Interviewer: The target is MobB, molybdopterin-guanine dinucleotide biosynthesis protein B, from Rhodospirillales: MRLFGLSGADPAAVRGILLDLVAEFAGRGLAVATLHEAPAGFDPDTPGKDSHEHRKAGAREVRLISDHLEALAHENQPGEPSDPQRLARRLAPADLVLVEGFAAHTHPQIRVGEGEDGPGDAKLVARVRPDADRRALADLVWAKAQRMTP

The starting design is a 70-residue minibinder: SEPRAAVLLASPDDVLQVTVTGRDALAVLAAALAQVEPEDPDEDGIRFDRDADGRLVLVVTLDGRTRRLS

This is the structural model for those sequences.
């Protein structure tokens, strides 16, 4: 499994590249998943959240499974690690996990567009324009992505 | 093999993971990234519902079109 991130000051530009890369890697026959930083106070509301029985029993997850859909809501414990490398393991099996946000974290990433959009000390691979060639960008992403150990 | 979308949204307190297979997978991805459980059902996003038989369904609104997936 490989991990690579996208960040930038313009969320629409970052999202546009993300979706185009998902389509490009899927067209190459890869299993691609995506990981997104949500704002504080994000509270996923799921059907079957009559989960008060699960919480009384100490359960921290609610799972929804049907023929073509699986949804999982997980409440984090205090101090639970939330770095992209650990979160991406939840998306296994996947060949590639594309990360949106988490700009201050250590995974390899590109910055989209101009401006000061985060500290980015770890592994800034490149700064790219919103109109960057998607095939060339996909080749760069695949070559520079962090390989995740089991 | 069928198209597949696997998405994880993470805050400090909560994780939501959604996996969808089939021809609507990319549309579900785009809708999930727009909003989860919008208060206005006309807004782009995803929400969970039940059909008349009590089966869980994913309701996807994207670009003014709403679909129900199960």
């Amino acid at each position: 499994m490989r991990l690579f991130g996208l960040s930038g000051a313009d969320p629409a530009a970052v999202r546009g590249i993300l979706l185009d890369l998902v389509a490009e890697f899927a067209g190459r026959g890869l299993a691609v998943a995506t990981l997104h930083e949500a704002p504080a106070g994000f509270d996923p509301d799921t059907p079957g959240k009559d989960s008060h029985e699960h919480r009384k029993a100490g359960a921290r997850e609610v799972r929804l499974i049907s023929d073509h859909l699986e949804a999982l809501a997980h409440e984090n414990q205090p101090g639970e690690p939330s770095d992209p490398q650990r979160l991406a393991r939840r998306l296994a099996p996947a060949d590639l996990v594309l990360v949106e946000g988490f700009a201050a974290h250590t995974h390899p990433q590109i910055r989209v567009g101009e401006g000061e959009d985060g500290p980015g000390d770890a592994k800034l691979v490149a700064r790219v324009r919103p109109d960057a060639d998607r095939r060339a960008l996909a080749d760069l992403v695949w070559a520079k992505a962090q390989r995740m150990t089991p | 093999s069928e198209p597949r979308a696997a998405v994880l949204l993470a805050s400090p307190d909560d994780v939501l993971q959604v996996t969808v297979t089939g021809r609507d997978a990319l549309a579900v991805l785009a809708a999930a990234l727009a909003q989860v459980e919008p208060e206005d059902p006309d807004e782009d996003g995803i929400r969970f519902d039940r059909d008349a038989d009590g089966r869980l369904v994913l309701v996807v609104t994207l670009d003014g079109r709403t679909r129900r997936l199960s």

How does it sit?

Designer: The binder's first strand pairs through its backbone with target Thr34, His36 and Ala38, and its second with target His68, Glu70, Leu72 and His74. Its helix rests against target Arg15, Leu19 and Val22, while its third and fourth strands reach target Leu64 and nearby residues. No experiment stands behind these structures or outcomes; all are predictions.

Interviewer: Can L8M with L16H be regarded as beneficial?

Designer: No, the pair is predicted to be highly detrimental. Binder Leu8 normally nestles against target Leu35, Arg90 and Leu91, and binder Leu16 against target Phe42 and Pro44. The mutant has no reliable pose. Polar histidine may suit that greasy surface poorly, but this mutant cannot separate the two mutations.

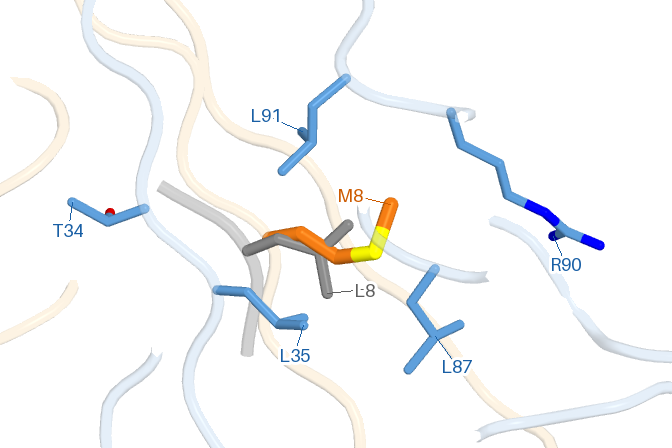
L8M near target Leu35, Leu87, Arg90 and Leu91, with the old side chain gray, the new orange and target residues blue. Dashes in these pictures mark polar contacts in a single prediction; the discussion ignores those that don't recur across predictions.

Interviewer: How does R50L with L56H change binding?

Designer: It leaves predicted binding about as is. Binder Arg50 only grazes target Pro47, and leucine there finds no lasting partner. Binder position 56 gives up target Pro47 and Leu64 and merely brushes Pro39 in a shifted pose. The contacts don't explain why these losses cost so little.

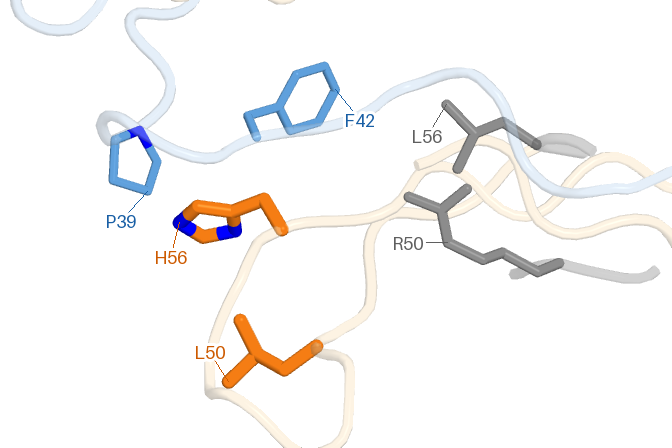
L56H and R50L near target Pro39 and Phe42, with the old binder overlaid on the new pose.

Interviewer: Choose a label for D14Y: beneficial, detrimental or neutral.

Designer: Beneficial, by prediction. Binder Asp14 touches target Pro44 but sits near the like charge of target Asp43. Tyrosine lies against target Asp43, Pro44 and Glu75, probably relieving repulsion while covering more surface. This mutant becomes the baseline.

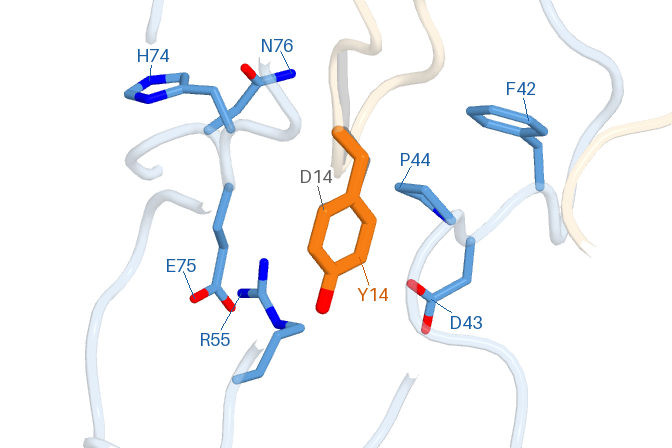
D14Y amid target Phe42, Asp43, Pro44, Arg55 and Glu75.

Interviewer: Is L8W expected to keep, gain or lose binding?

Designer: It is likely to lose a great deal. Tryptophan keeps leucine's backbone bonds and its neighbours, target Leu35, Arg90 and Leu91, but binder Gln17 loses hold of Arg90. I infer that the large ring crowds the site.

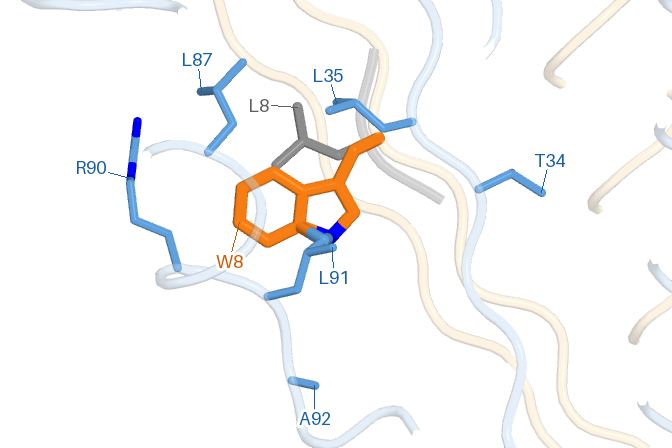
L8W beside target Leu35, Leu87, Arg90 and Leu91.

Interviewer: Does L8Y leave binding intact?

Designer: No, it severely impairs predicted binding. With tyrosine replacing binder Leu8, no dependable pose emerges. Both aromatics fare badly, suggesting that the space by target Leu35 and Leu91 cannot accommodate a broad, rigid ring.

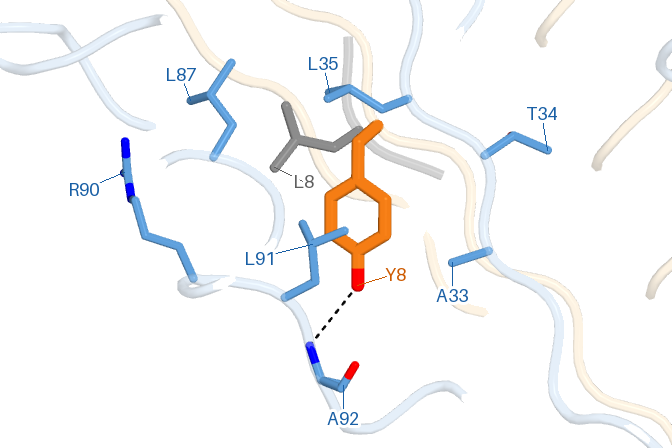
L8Y near target Leu35, Arg90 and Leu91.

Interviewer: Tell me whether L9H with V36L affects binding.

Designer: It seems to: modelled binding weakens. Binder Leu9 and Val36 both touch target Phe42, and neither replacement does, although the new histidine keeps target His36. Uncovering that hydrophobic ring may be the cost, through either mutation.

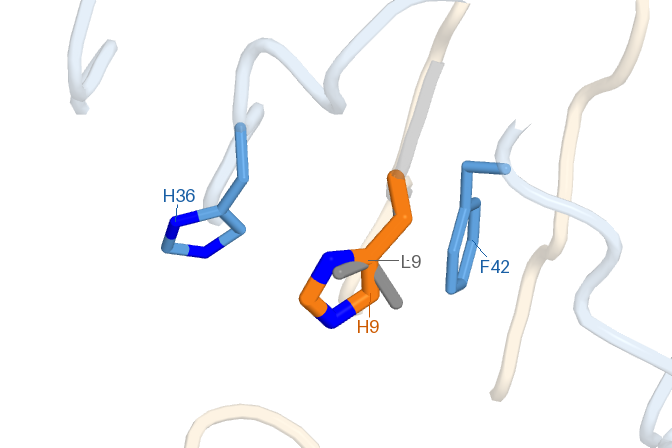
L9H with target His36 and Phe42.

Interviewer: Can L8M with D49H be considered beneficial?

Designer: No, it is predicted to be inconsequential. The pose shifts, yet binder Met8 retains leucine's contacts and adds target Leu87. Neither residue at binder position 49 holds the target steadily. Flexible methionine appears to fit, which casts suspicion on L16H in the earlier pair.

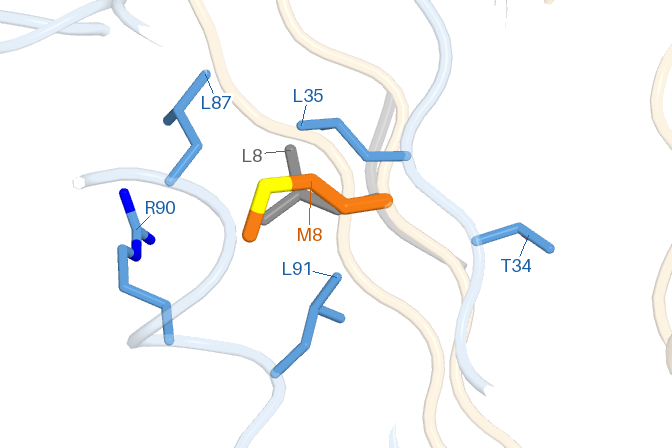
L8M among target Thr34, Leu35, Leu87, Arg90 and Leu91.

Interviewer: Briefly, what does Q17L with A30E do?

Designer: It boosts predicted binding. Binder Leu17 forfeits glutamine's hydrogen bond to the target Arg90 backbone, but keeps the pairing with target Leu72 and leans on target Leu91. A nonpolar side chain plausibly suits that leucine-rich patch. Binder position 30 has no stable contact before or after, though its share is unresolved. Both mutations enter the baseline.

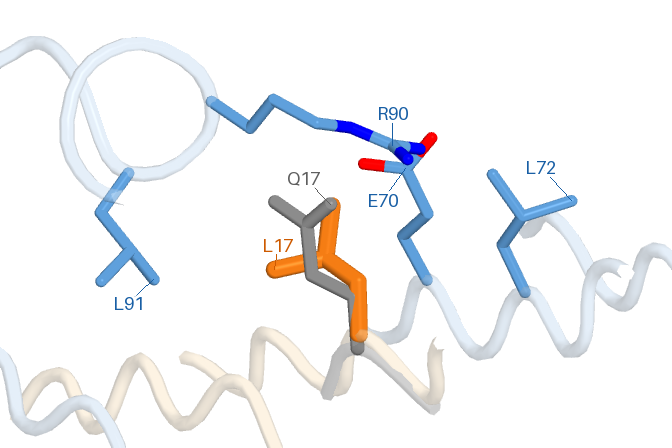
Q17L beside target Leu72, Arg90 and Leu91.

Interviewer: Which label fits V15E with T19K?

Designer: Beneficial, in the predictions. Binder Val15 offers only backbone pairing with target His74. Glutamate adds salt bridges to target Arg86 and Arg90 and contact with His74, Asn76 and Leu87; the two positive charges probably outweigh nearby target Glu80. Binder Lys19 keeps threonine's pairing with target Glu70 and adds a hydrogen bond to the target Ala92 backbone. Either could contribute, and both join the baseline.

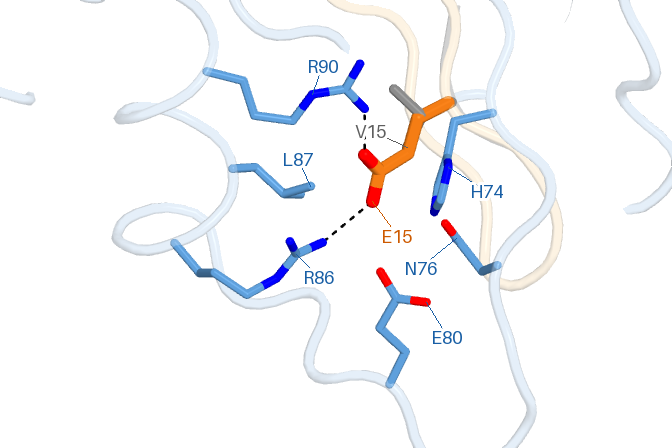
V15E amid target His74, Glu80, Arg86 and Arg90.

Interviewer: Should A6R with L33A keep, gain or lose binding?

Designer: A heavy loss is likely. Binder Arg6 abandons alanine's contact with target Ala33 and bonds to the backbone of target Leu91, Ala92 and Pro93. Binder Ala33 only skims target Arg15, whereas leucine also covers target Leu18, Leu19 and His36. The pose moves, and the new hydrogen bonds apparently fail to compensate.

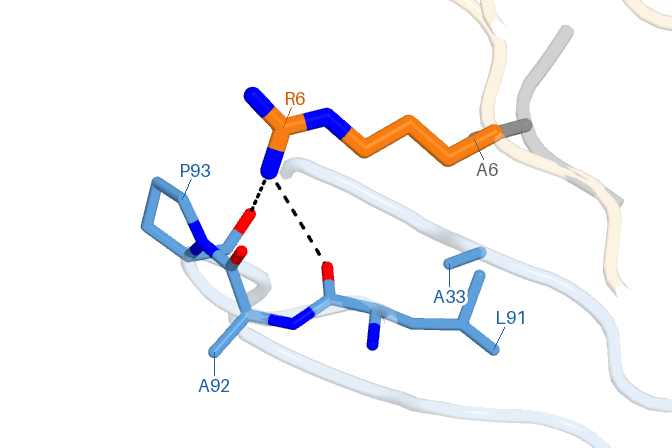
A6R near target Ala33, Leu91, Ala92 and Pro93.

Interviewer: Does binding survive E15W with A32W?

Designer: It is predicted to be badly impaired. Binder Trp15 lies against target Leu72, His74, Leu87 and Arg90 but cannot form glutamate's salt bridges. Binder Trp32 loses alanine's contact with target His36, and the pose shifts. Lost charge pairing, added bulk or both could be responsible.

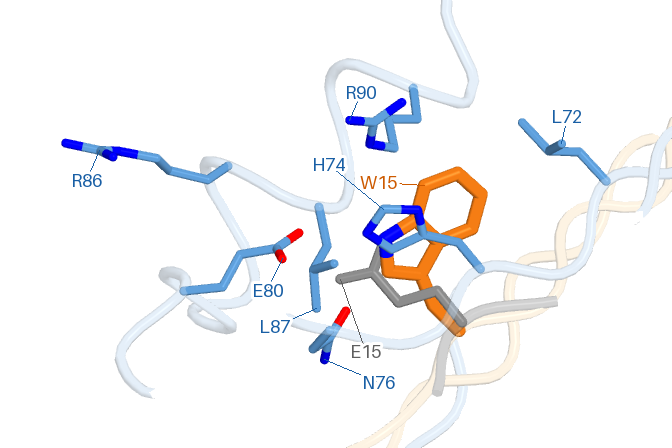
E15W among target Leu72, His74, Arg86, Leu87 and Arg90.

Interviewer: Does L9A with E30D affect binding?

Designer: It seems to: computed binding weakens sharply. Both side chains get shorter. Binder Ala9 scarcely reaches target Phe42, and binder Asp30 loses the contact with target Leu19 that glutamate makes in this baseline. Binder Leu29 also leaves target Leu19 and Val22. Thinner cover on Phe42 echoes the L9H mutant, though again there is a second mutation.

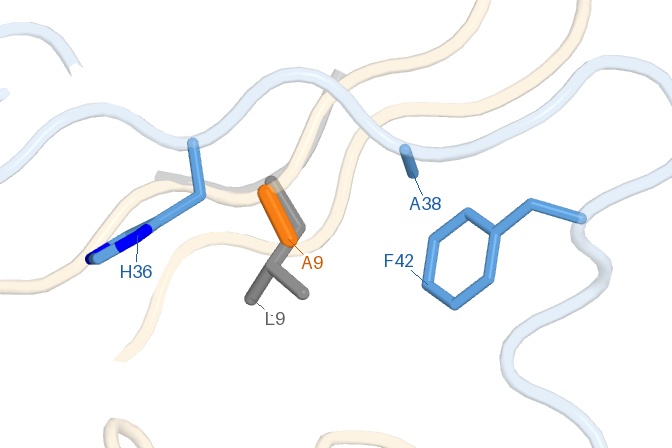
L9A with target His36, Ala38 and Phe42.

Interviewer: Can Q35L with F48Y be called beneficial?

Designer: No, it is predicted to be strongly detrimental. Binder Phe48 sits against target Val62, Leu64, Ala71 and Ala73, with a backbone bond to Pro44. Tyrosine loses all that and just grazes target Phe42 in a changed pose. Binder position 35 is marginal either way, so I suspect the hydroxyl is unwelcome in that nonpolar patch.

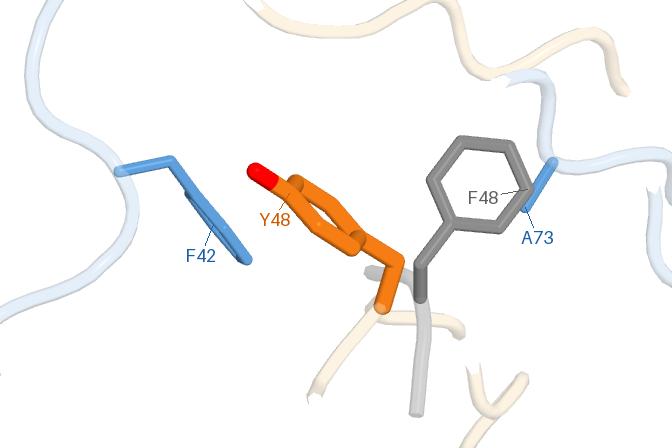
F48Y near target Phe42 and Ala73, with the old binder overlaid on the new pose.

Interviewer: Explain how L56P with L69F changes binding.

Designer: It erodes predicted binding. Binder Leu56 rests on target Val62 and Leu64, which proline hardly reaches; lacking a backbone NH, proline may also disturb the strand. Binder Phe69 makes firmer contact with the target's own Leu69, but binder Leu29 loses target Leu19, Val22 and Thr34. Either mutation could be at fault.

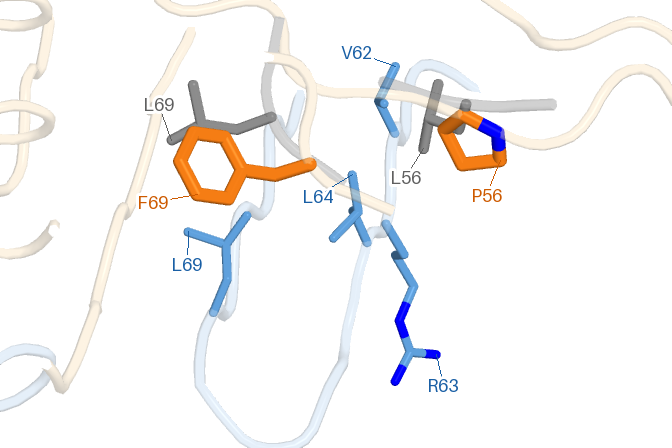
L56P and L69F beside target Val62, Arg63, Leu64 and Leu69.

Interviewer: And your label for L33A alone?

Designer: Neutral, as modelled. Binder Ala33 keeps target Arg15 while releasing target Leu18, Leu19 and His36, so those contacts look dispensable. That points to A6R, or the combination, as the trouble in the earlier pair.

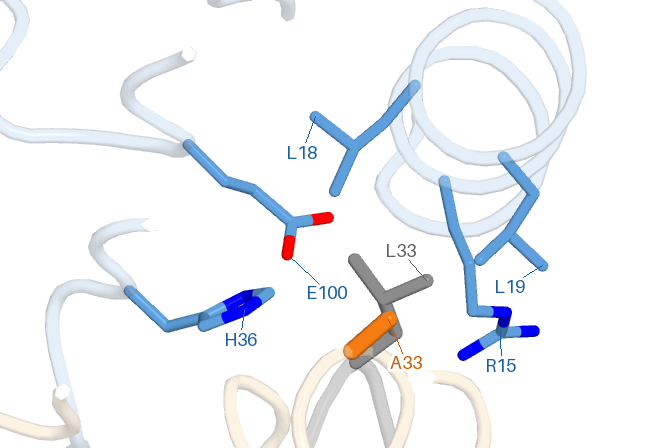
L33A near target Arg15, Leu18, Leu19 and His36.

Interviewer: Is K19T expected to keep, gain or lose binding?

Designer: It is likely to lose substantially. Restoring binder Thr19 preserves pairing with target Glu70 but removes the bond to the target Ala92 backbone, and binder Glu15 loses its salt bridge to target Arg86. Lysine matters in this baseline, perhaps because its reach steadies the whole strand.

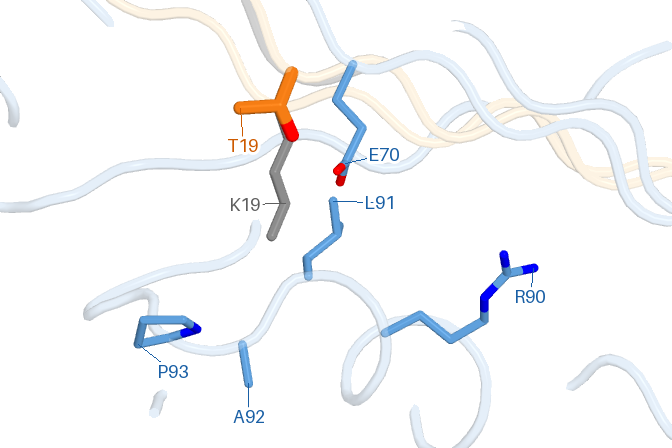
K19T with target Glu70, Leu91 and Ala92.

Interviewer: Does L69Y leave binding intact?

Designer: No, it impairs predicted binding. Binder Tyr69 settles against target Leu69, which the original leucine only brushes. Elsewhere, binder Leu8 loses target Arg90, binder Leu17 loses its packing on target Leu72, and binder Leu29 loses target Val22. As may happen with phenylalanine, a ring here seems to gain locally at the expense of the wider fit.

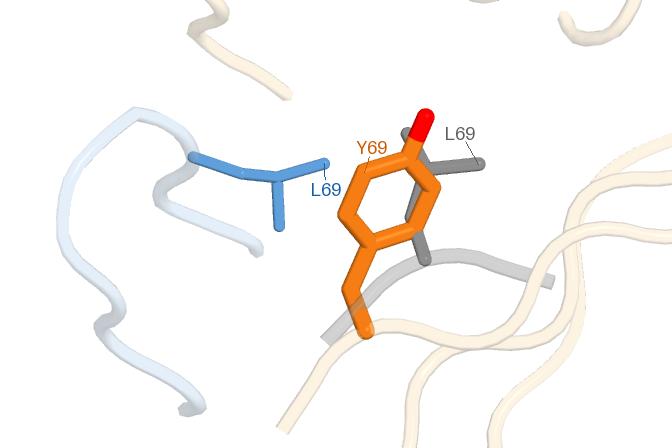
L69Y beside target Leu69.

Interviewer: Tell me whether D13Q with V18Q affects binding.

Designer: It seems to: predicted binding weakens. Binder position 13 keeps its backbone bond to target Asn76, and binder position 18 still only skirts target Leu69, Glu70 and Ala71. The pose shifts and binder Ser11 loses target Ala38 and Asn76, but the mutated residues' contacts don't explain why.

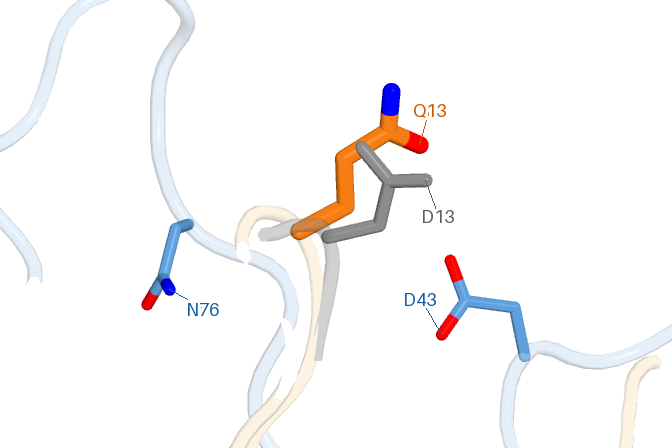
D13Q near target Asp43 and Asn76.

Interviewer: Can L16A with L17A be regarded as beneficial?

Designer: No, it is predicted to be very detrimental. Binder position 16 loses its grip on target Phe42, Pro44 and Ala73. Binder position 17 keeps its backbone pairing but no longer presses on target Leu72 and Leu91, and the pose shifts. Strand pairing apparently needs hydrophobic support, though the two leucines' shares are unknown.

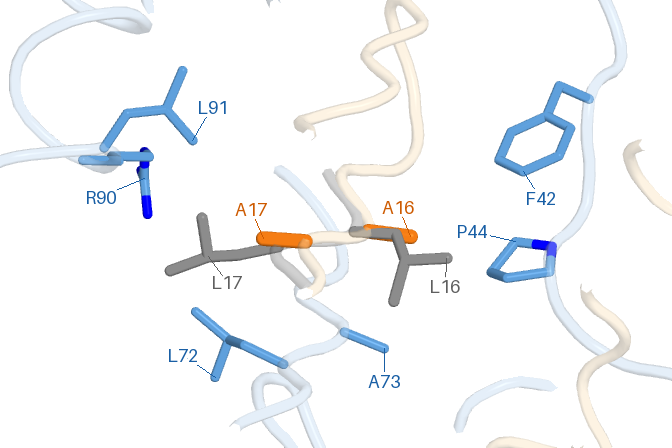
L16A and L17A among target Phe42, Pro44, Leu72, Ala73 and Leu91.

Interviewer: Which design comes out best overall?

Designer: The one carrying D14Y, V15E, Q17L, T19K and A30E. Its predicted binding is far better than the starting design's, and its interface is modelled with confidence: SEPRAAVLLASPDYELLVKVTGRDALAVLEAALAQVEPEDPDEDGIRFDRDADGRLVLVVTLDGRTRRLS

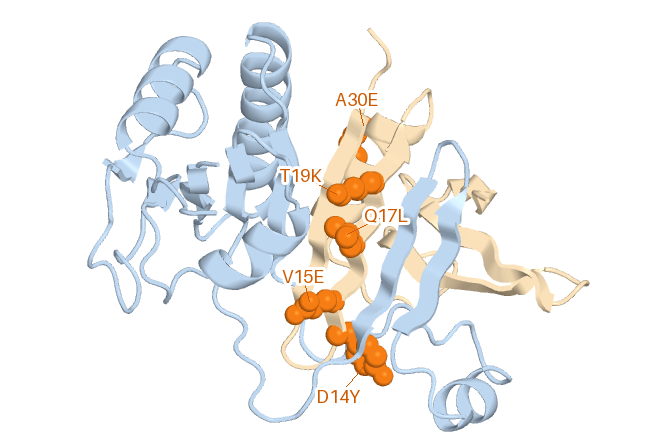
The final complex, with the target pale blue, the binder pale orange and side chains that differ from the start as orange spheres.

Interviewer: What does this target want from a binder?

Designer: The predictions favor two binder strands paired along target Thr34 to Ala38 and His68 to His74, supported by well-sized nonpolar side chains. That means leucine or methionine at binder position 8 by target Leu35 and Leu91, leucines at 9 and 16 over target Phe42, and leucine at 17 against target Leu72 and Leu91. Binder Phe48 and Leu56 cover target Val62 and Leu64, although 56 tolerates histidine in one early mutant.

They also favor tyrosine at binder position 14 beside target Asp43, where in the final model it also bonds to target Arg55, glutamate at 15 facing target Arg86 and Arg90, and lysine at 19 reaching the target Ala92 backbone. Binder position 33 can be small.

They disfavor aromatics at binder position 8, tyrosine at 69, threonine at 19 in the final design, and negative charge at 14. On the weaker evidence of paired mutations, they also argue against arginine at 6, tryptophan at 15, tyrosine at 48, proline at 56, and trimmed or polar replacements for the leucines over target Phe42.